# Recognizing the edge strand of a TRASH domain protein

A proline, just after a glycine, marks the turn at the end of a target strand. This strand and a nearby helix form the site for a 73-residue minibinder against a TRASH domain-containing protein from Candidatus Woesearchaeota. All structures and binding effects here are computed, not measured, and may be mistaken.

Target: MTSVRKAIEGLDYEQLQKLSADLQAGGHHLRRLVESRREELTARHVVVCATCGKEINPLDKDNDLSLEFGPIDLRKRAHFCAPDCLQYFLDGNVRKSSKPAESTMPS

Starting binder: MRKYFKEIRIISPNEVEFEFEDDFFIKIRFGNRSAKPVEFTFTIDLDDGTRYTFRIIFENGKITATVEEERPN

The binder's third strand pairs with the target's S66, E68 and G70 through backbone hydrogen bonds, while its fourth lies against the helix bearing P83, L86, Q87 and L90. Residues named below belong to the binder if numbered under 60, and otherwise to the target.

## The helix face and the paired strand

F40L on the binder: predicted binding goes up relative to the start. Leucine packs against the target's L86 and Q87, as phenylalanine did. The contacts do not explain the gain, though a smaller aliphatic group may fit the helix more comfortably. F40L is kept.

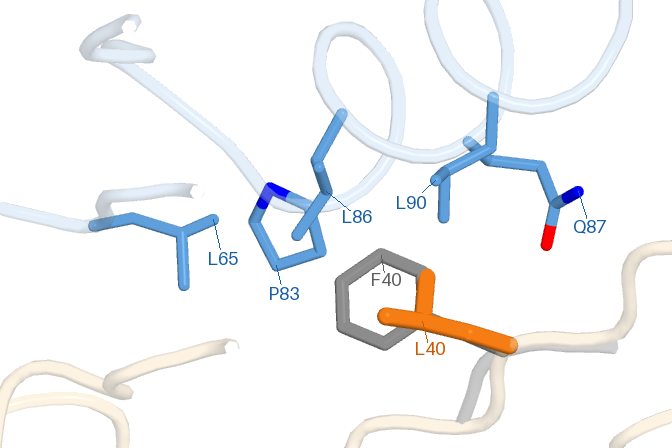
F40L near L86, Q87 and L90, with the old side chain gray, the new one orange and target residues blue. The close-ups each come from a single predicted structure, whose polar contacts are dashed; the discussion ignores those that don't recur across predictions.

From what the model says, K27R/D45V likely has no effect on binding. Arginine preserves lysine's backbone bond and salt bridge to the target's E68. V45 trades a glancing contact with S98 for a backbone hydrogen bond to S97. Neither mutation is retained.

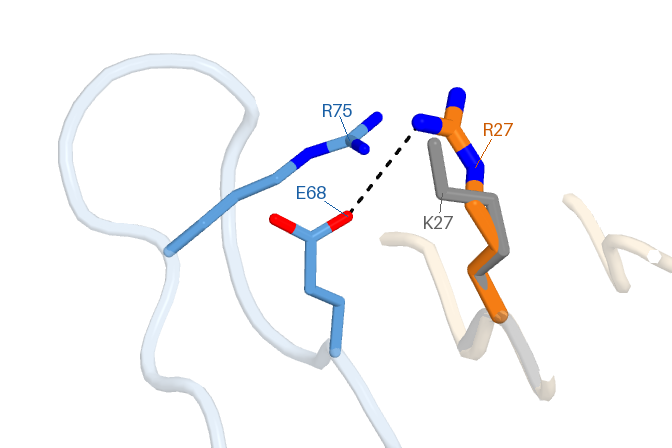
K27R beside the target's E68 and R75.

The predicted affinity of R29L/L40K is compromised, and the complex can no longer be placed reliably. R29 had hydrogen-bonded to the target's K61, D64 and S66 backbone, while L40 rested on L86 and Q87. Burying a charge against the helix is a plausible cost, but the two mutations cannot be separated, and both are dropped.

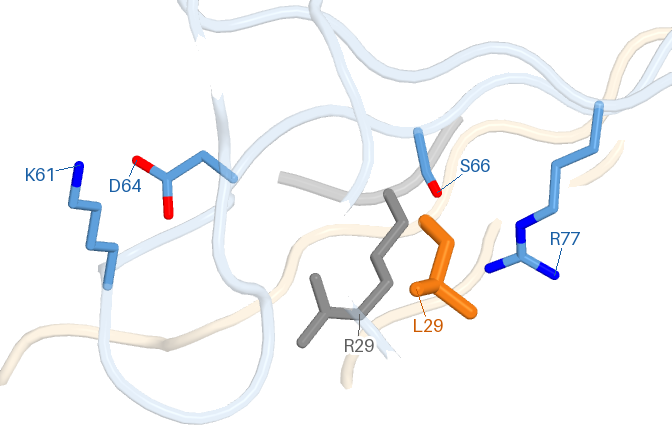
R29L near the target's K61, D64 and S66.

F25D/R33G/I44V is probably indistinguishable from the best design so far in predicted binding. D25 keeps the backbone bond to the target's G70 and adds a salt bridge to R75. G33 loses hydrogen bonds to D62 and N63, and V44, like isoleucine, only grazes the target around V94. Gains and losses may cancel, and the variant is set aside.

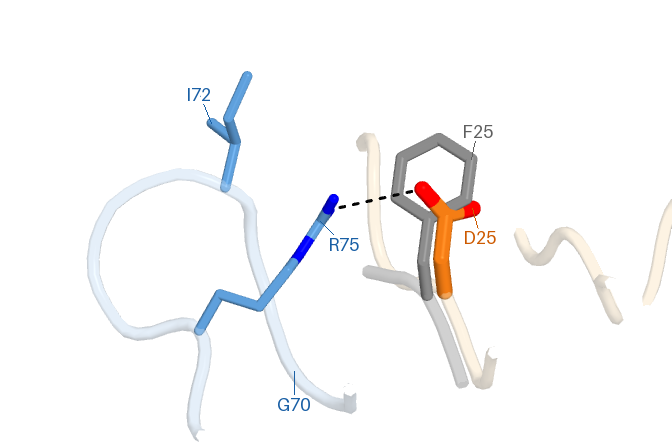
F25D with the target's G70, I72 and R75.

For the L40S variant, predicted affinity falls, and the model finds no dependable binding arrangement. Small, polar serine presumably cannot replace leucine's packing on the target's L86 and Q87. Leucine stays.

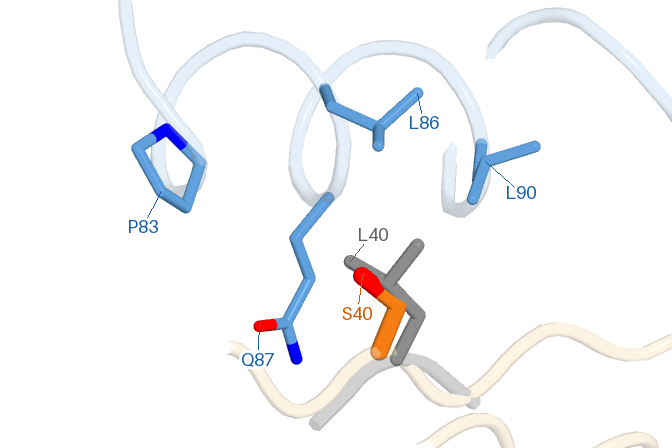
L40S facing the target's P83, L86, Q87 and L90.

## The flanking loops and the helix

R33Q/D47W leaves predicted binding flat. Glutamine only brushes the target's D62 and N63, where arginine made hydrogen bonds, and the binder's R29 loses hold of K61. Position 47 makes no lasting contact with either side chain. The lost loop contacts seem to matter little, and neither mutation is kept.

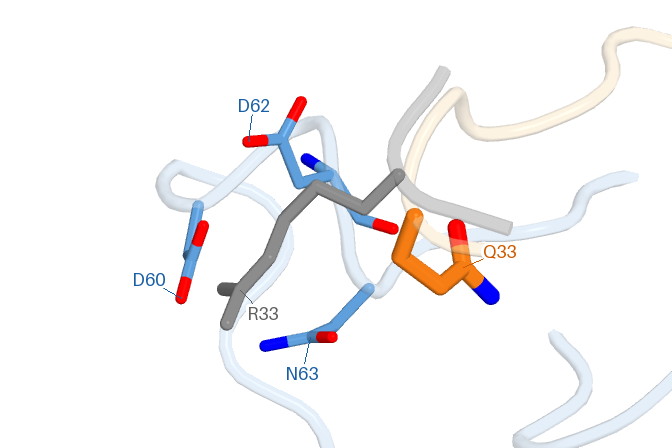
R33Q near the target's D62 and N63.

According to the model, F24Y/V38I likely enhances binding. Y24 lies on the target's G70 and P71, as phenylalanine did, and I38 takes over valine's contact with P83. Proline rings offer good nonpolar surfaces, which slightly larger side chains may cover better, but the unchanged partners do not reveal which mutation helps. Both are carried forward.

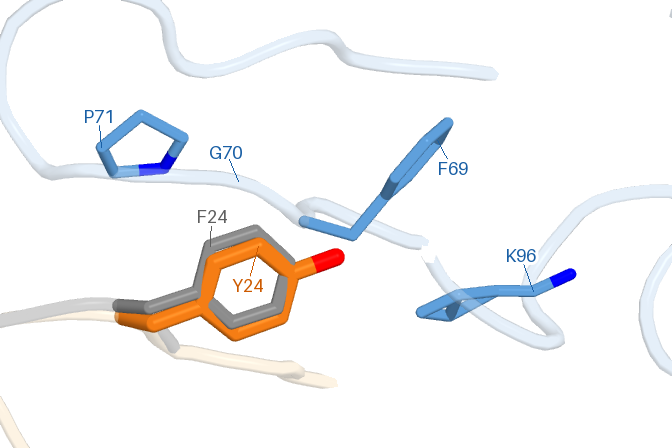
F24Y against the target's G70 and P71.

With L40E, predicted affinity is compromised. Glutamate still reaches the target's L86 and Q87 but loses the L90 contact that leucine makes in this design, and the binder's R33 loses a salt bridge to D62. A carboxylate is probably costly to bury among leucines, consistent with the preference for a nonpolar residue here. L40 remains.

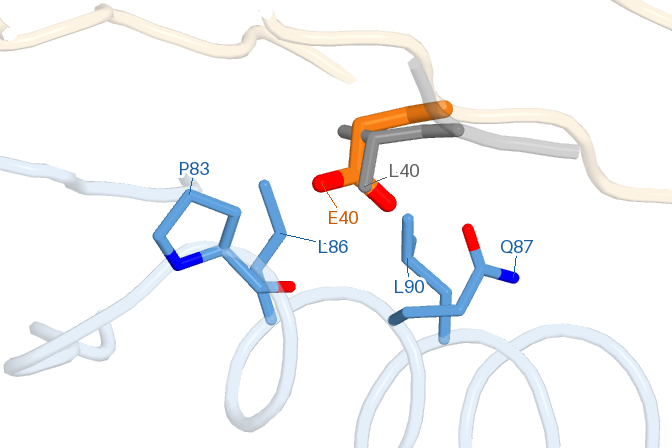
L40E facing the target's L86, Q87 and L90.

R33Y probably binds much like the best design so far, by prediction. Arginine's packing and salt bridge with the target's D62 give way to a light touch from tyrosine, and R29 stops packing on K61. That ion pair appears dispensable, perhaps because water competes for it. The mutation is not adopted here.

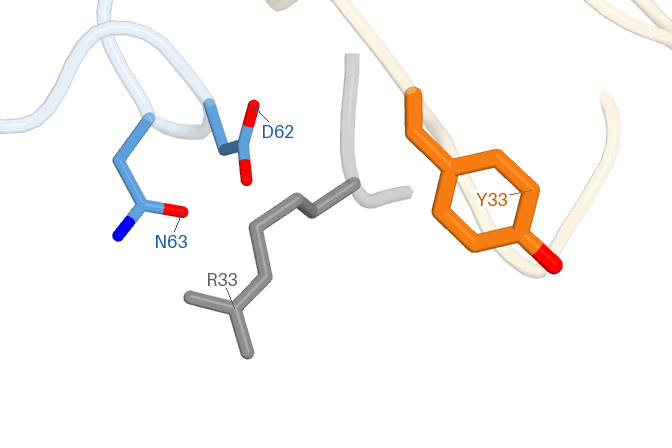
R33Y beside the target's D62 and N63.

## Along the edge strand

For the K27D/E39T variant, predicted affinity stays level. D27 keeps the backbone bond to the target's E68 but gives up the salt bridge and packing, while shedding lysine's unfavorable closeness to R75. Position 39 only skims Q87 before and after. Tolerance of this charge reversal suggests that backbone pairing matters more than the ion pair. Neither mutation is kept.

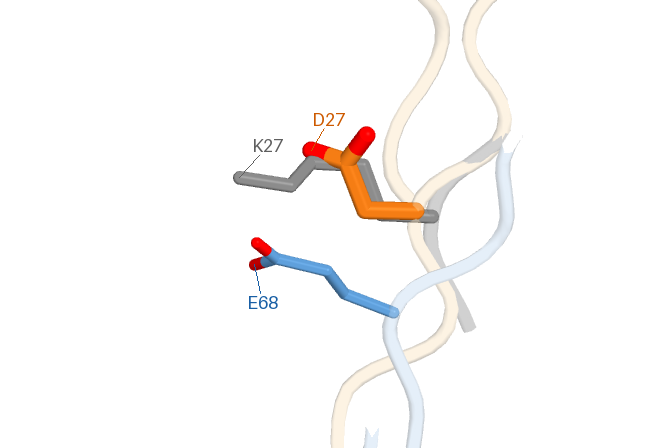
K27D opposite the target's E68.

R29T on the binder: predicted binding is flat. Threonine loses arginine's hydrogen bond and packing with the target's K61 but maintains the backbone bond to S66. The long side chain thus seems unnecessary, although R29 stays for now.

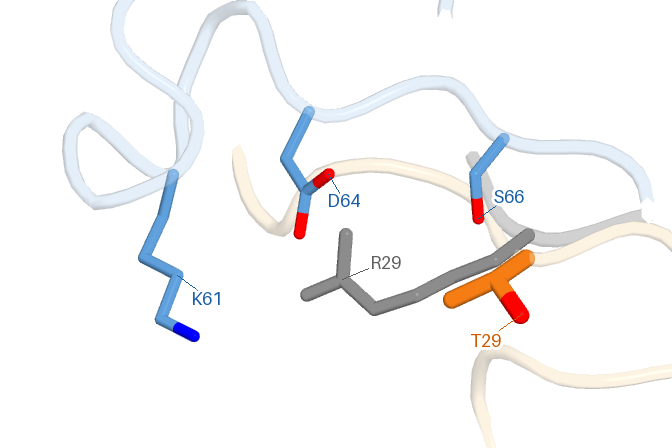
R29T near the target's K61, D64 and S66.

The model indicates that R29S/I38E likely diminishes binding. S29 keeps the S66 bond and loses K61, much as threonine did. E38 has no stable contact, and the binder's P37 takes up packing on the target's P83. Losing isoleucine's nonpolar cover is the likelier cause, though neither mutation is tested alone. Both are discarded.

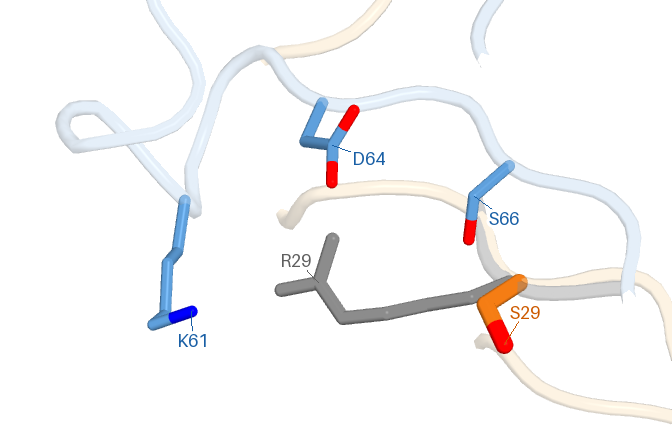
R29S with the target's K61, D64 and S66.

Predicted affinity for F25L/R29N is improved. L25 preserves phenylalanine's backbone bond to the target's G70 and its packing on R75. N29 keeps the S66 bond and releases K61, which the binder's N32 now engages through packing and a backbone bond. Meanwhile, D23 shifts its backbone bond from I72 to R75, and R33 stops packing on D62. The ends of the strand may settle better, but neither mutation can take sole credit. Both are kept.

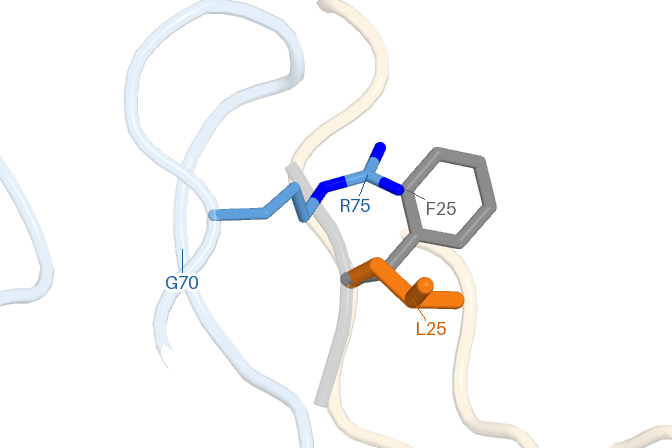
F25L beside the target's G70 and R75.

D23G/K27R/R33Y probably binds more tightly than the best design so far, the model predicts. G23 loses packing on the target's I72 but holds the backbone bond to R75, and R27 maintains the backbone bond and salt bridge to E68. In this background R33 packs on L65 and hydrogen-bonds to the C81 backbone, whereas Y33 packs on both L65 and P83. Elsewhere, D45 loses a salt bridge to R95, and R51 is no longer close to that like charge.

An aromatic ring suits the L65 and P83 patch, but R33Y alone was neutral earlier, so any benefit from it probably depends on its surroundings. All three mutations are carried forward.

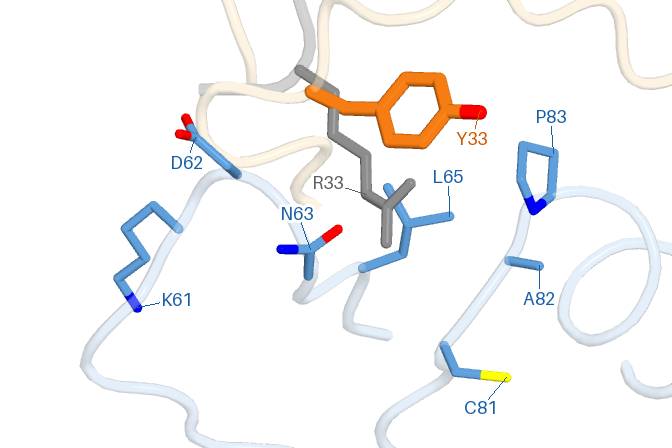
R33Y near the target's D62, L65, C81 and P83.

## The fourth strand

For the T41S variant, predicted affinity stays level. Both residues hydrogen-bond to the target's Q87 through their backbone, so threonine's methyl group seems to add little. T41 is retained.

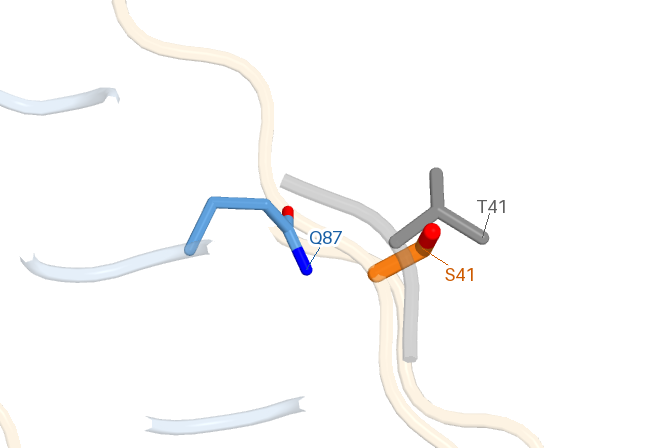
T41S next to the target's Q87.

D45V also leaves predicted binding flat. Aspartate has no persistent target contact in this design, and valine merely grazes S97, probably too little to matter. D45 stays.

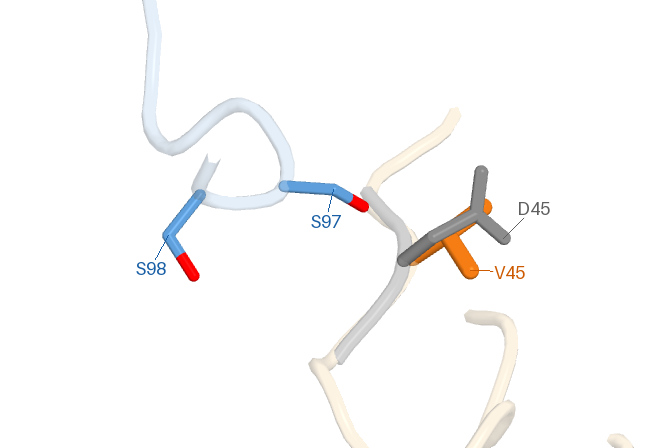
D45V near the target's S97 and S98.

## What the target favors

The best design overall combines D23G/F24Y/F25L/K27R/R29N/R33Y/V38I/F40L. It is predicted to bind far better than the start, with a confidently modelled interface.

Final binder: MRKYFKEIRIISPNEVEFEFEDGYLIRINFGNYSAKPIELTFTIDLDDGTRYTFRIIFENGKITATVEEERPN

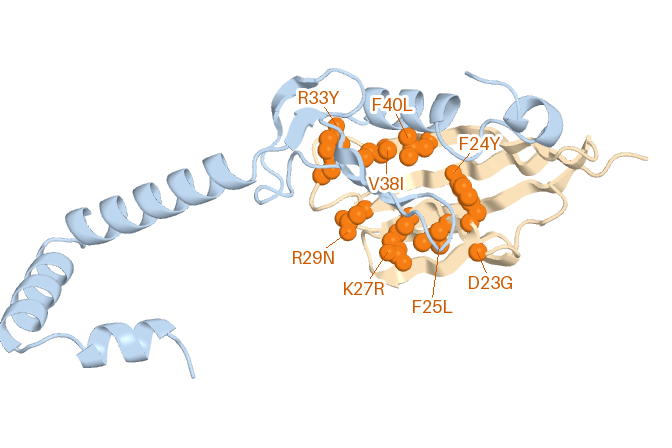
The final complex, with the target pale blue, the binder pale orange and side chains that differ from the start as orange spheres.

The predictions favor a strand whose positions 25, 27 and 29 pair with the backbone of the target's G70, E68 and S66. Side chains there can vary considerably, and gaining or losing a salt bridge does not track with predicted binding.

Beside that strand, they favor nonpolar cover. The clearest preference is leucine at binder position 40, against L86 and Q87. The best design also places isoleucine at 38 and tyrosine at 33 over L65 and P83, tyrosine at 24 on G70 and P71, and I28 and F42 on L90, although their individual contributions are unresolved. Positions 41 and 45 tolerate the substitutions tried. The changes to avoid are small polar or charged residues at 40 and, less certainly, a charge at 38.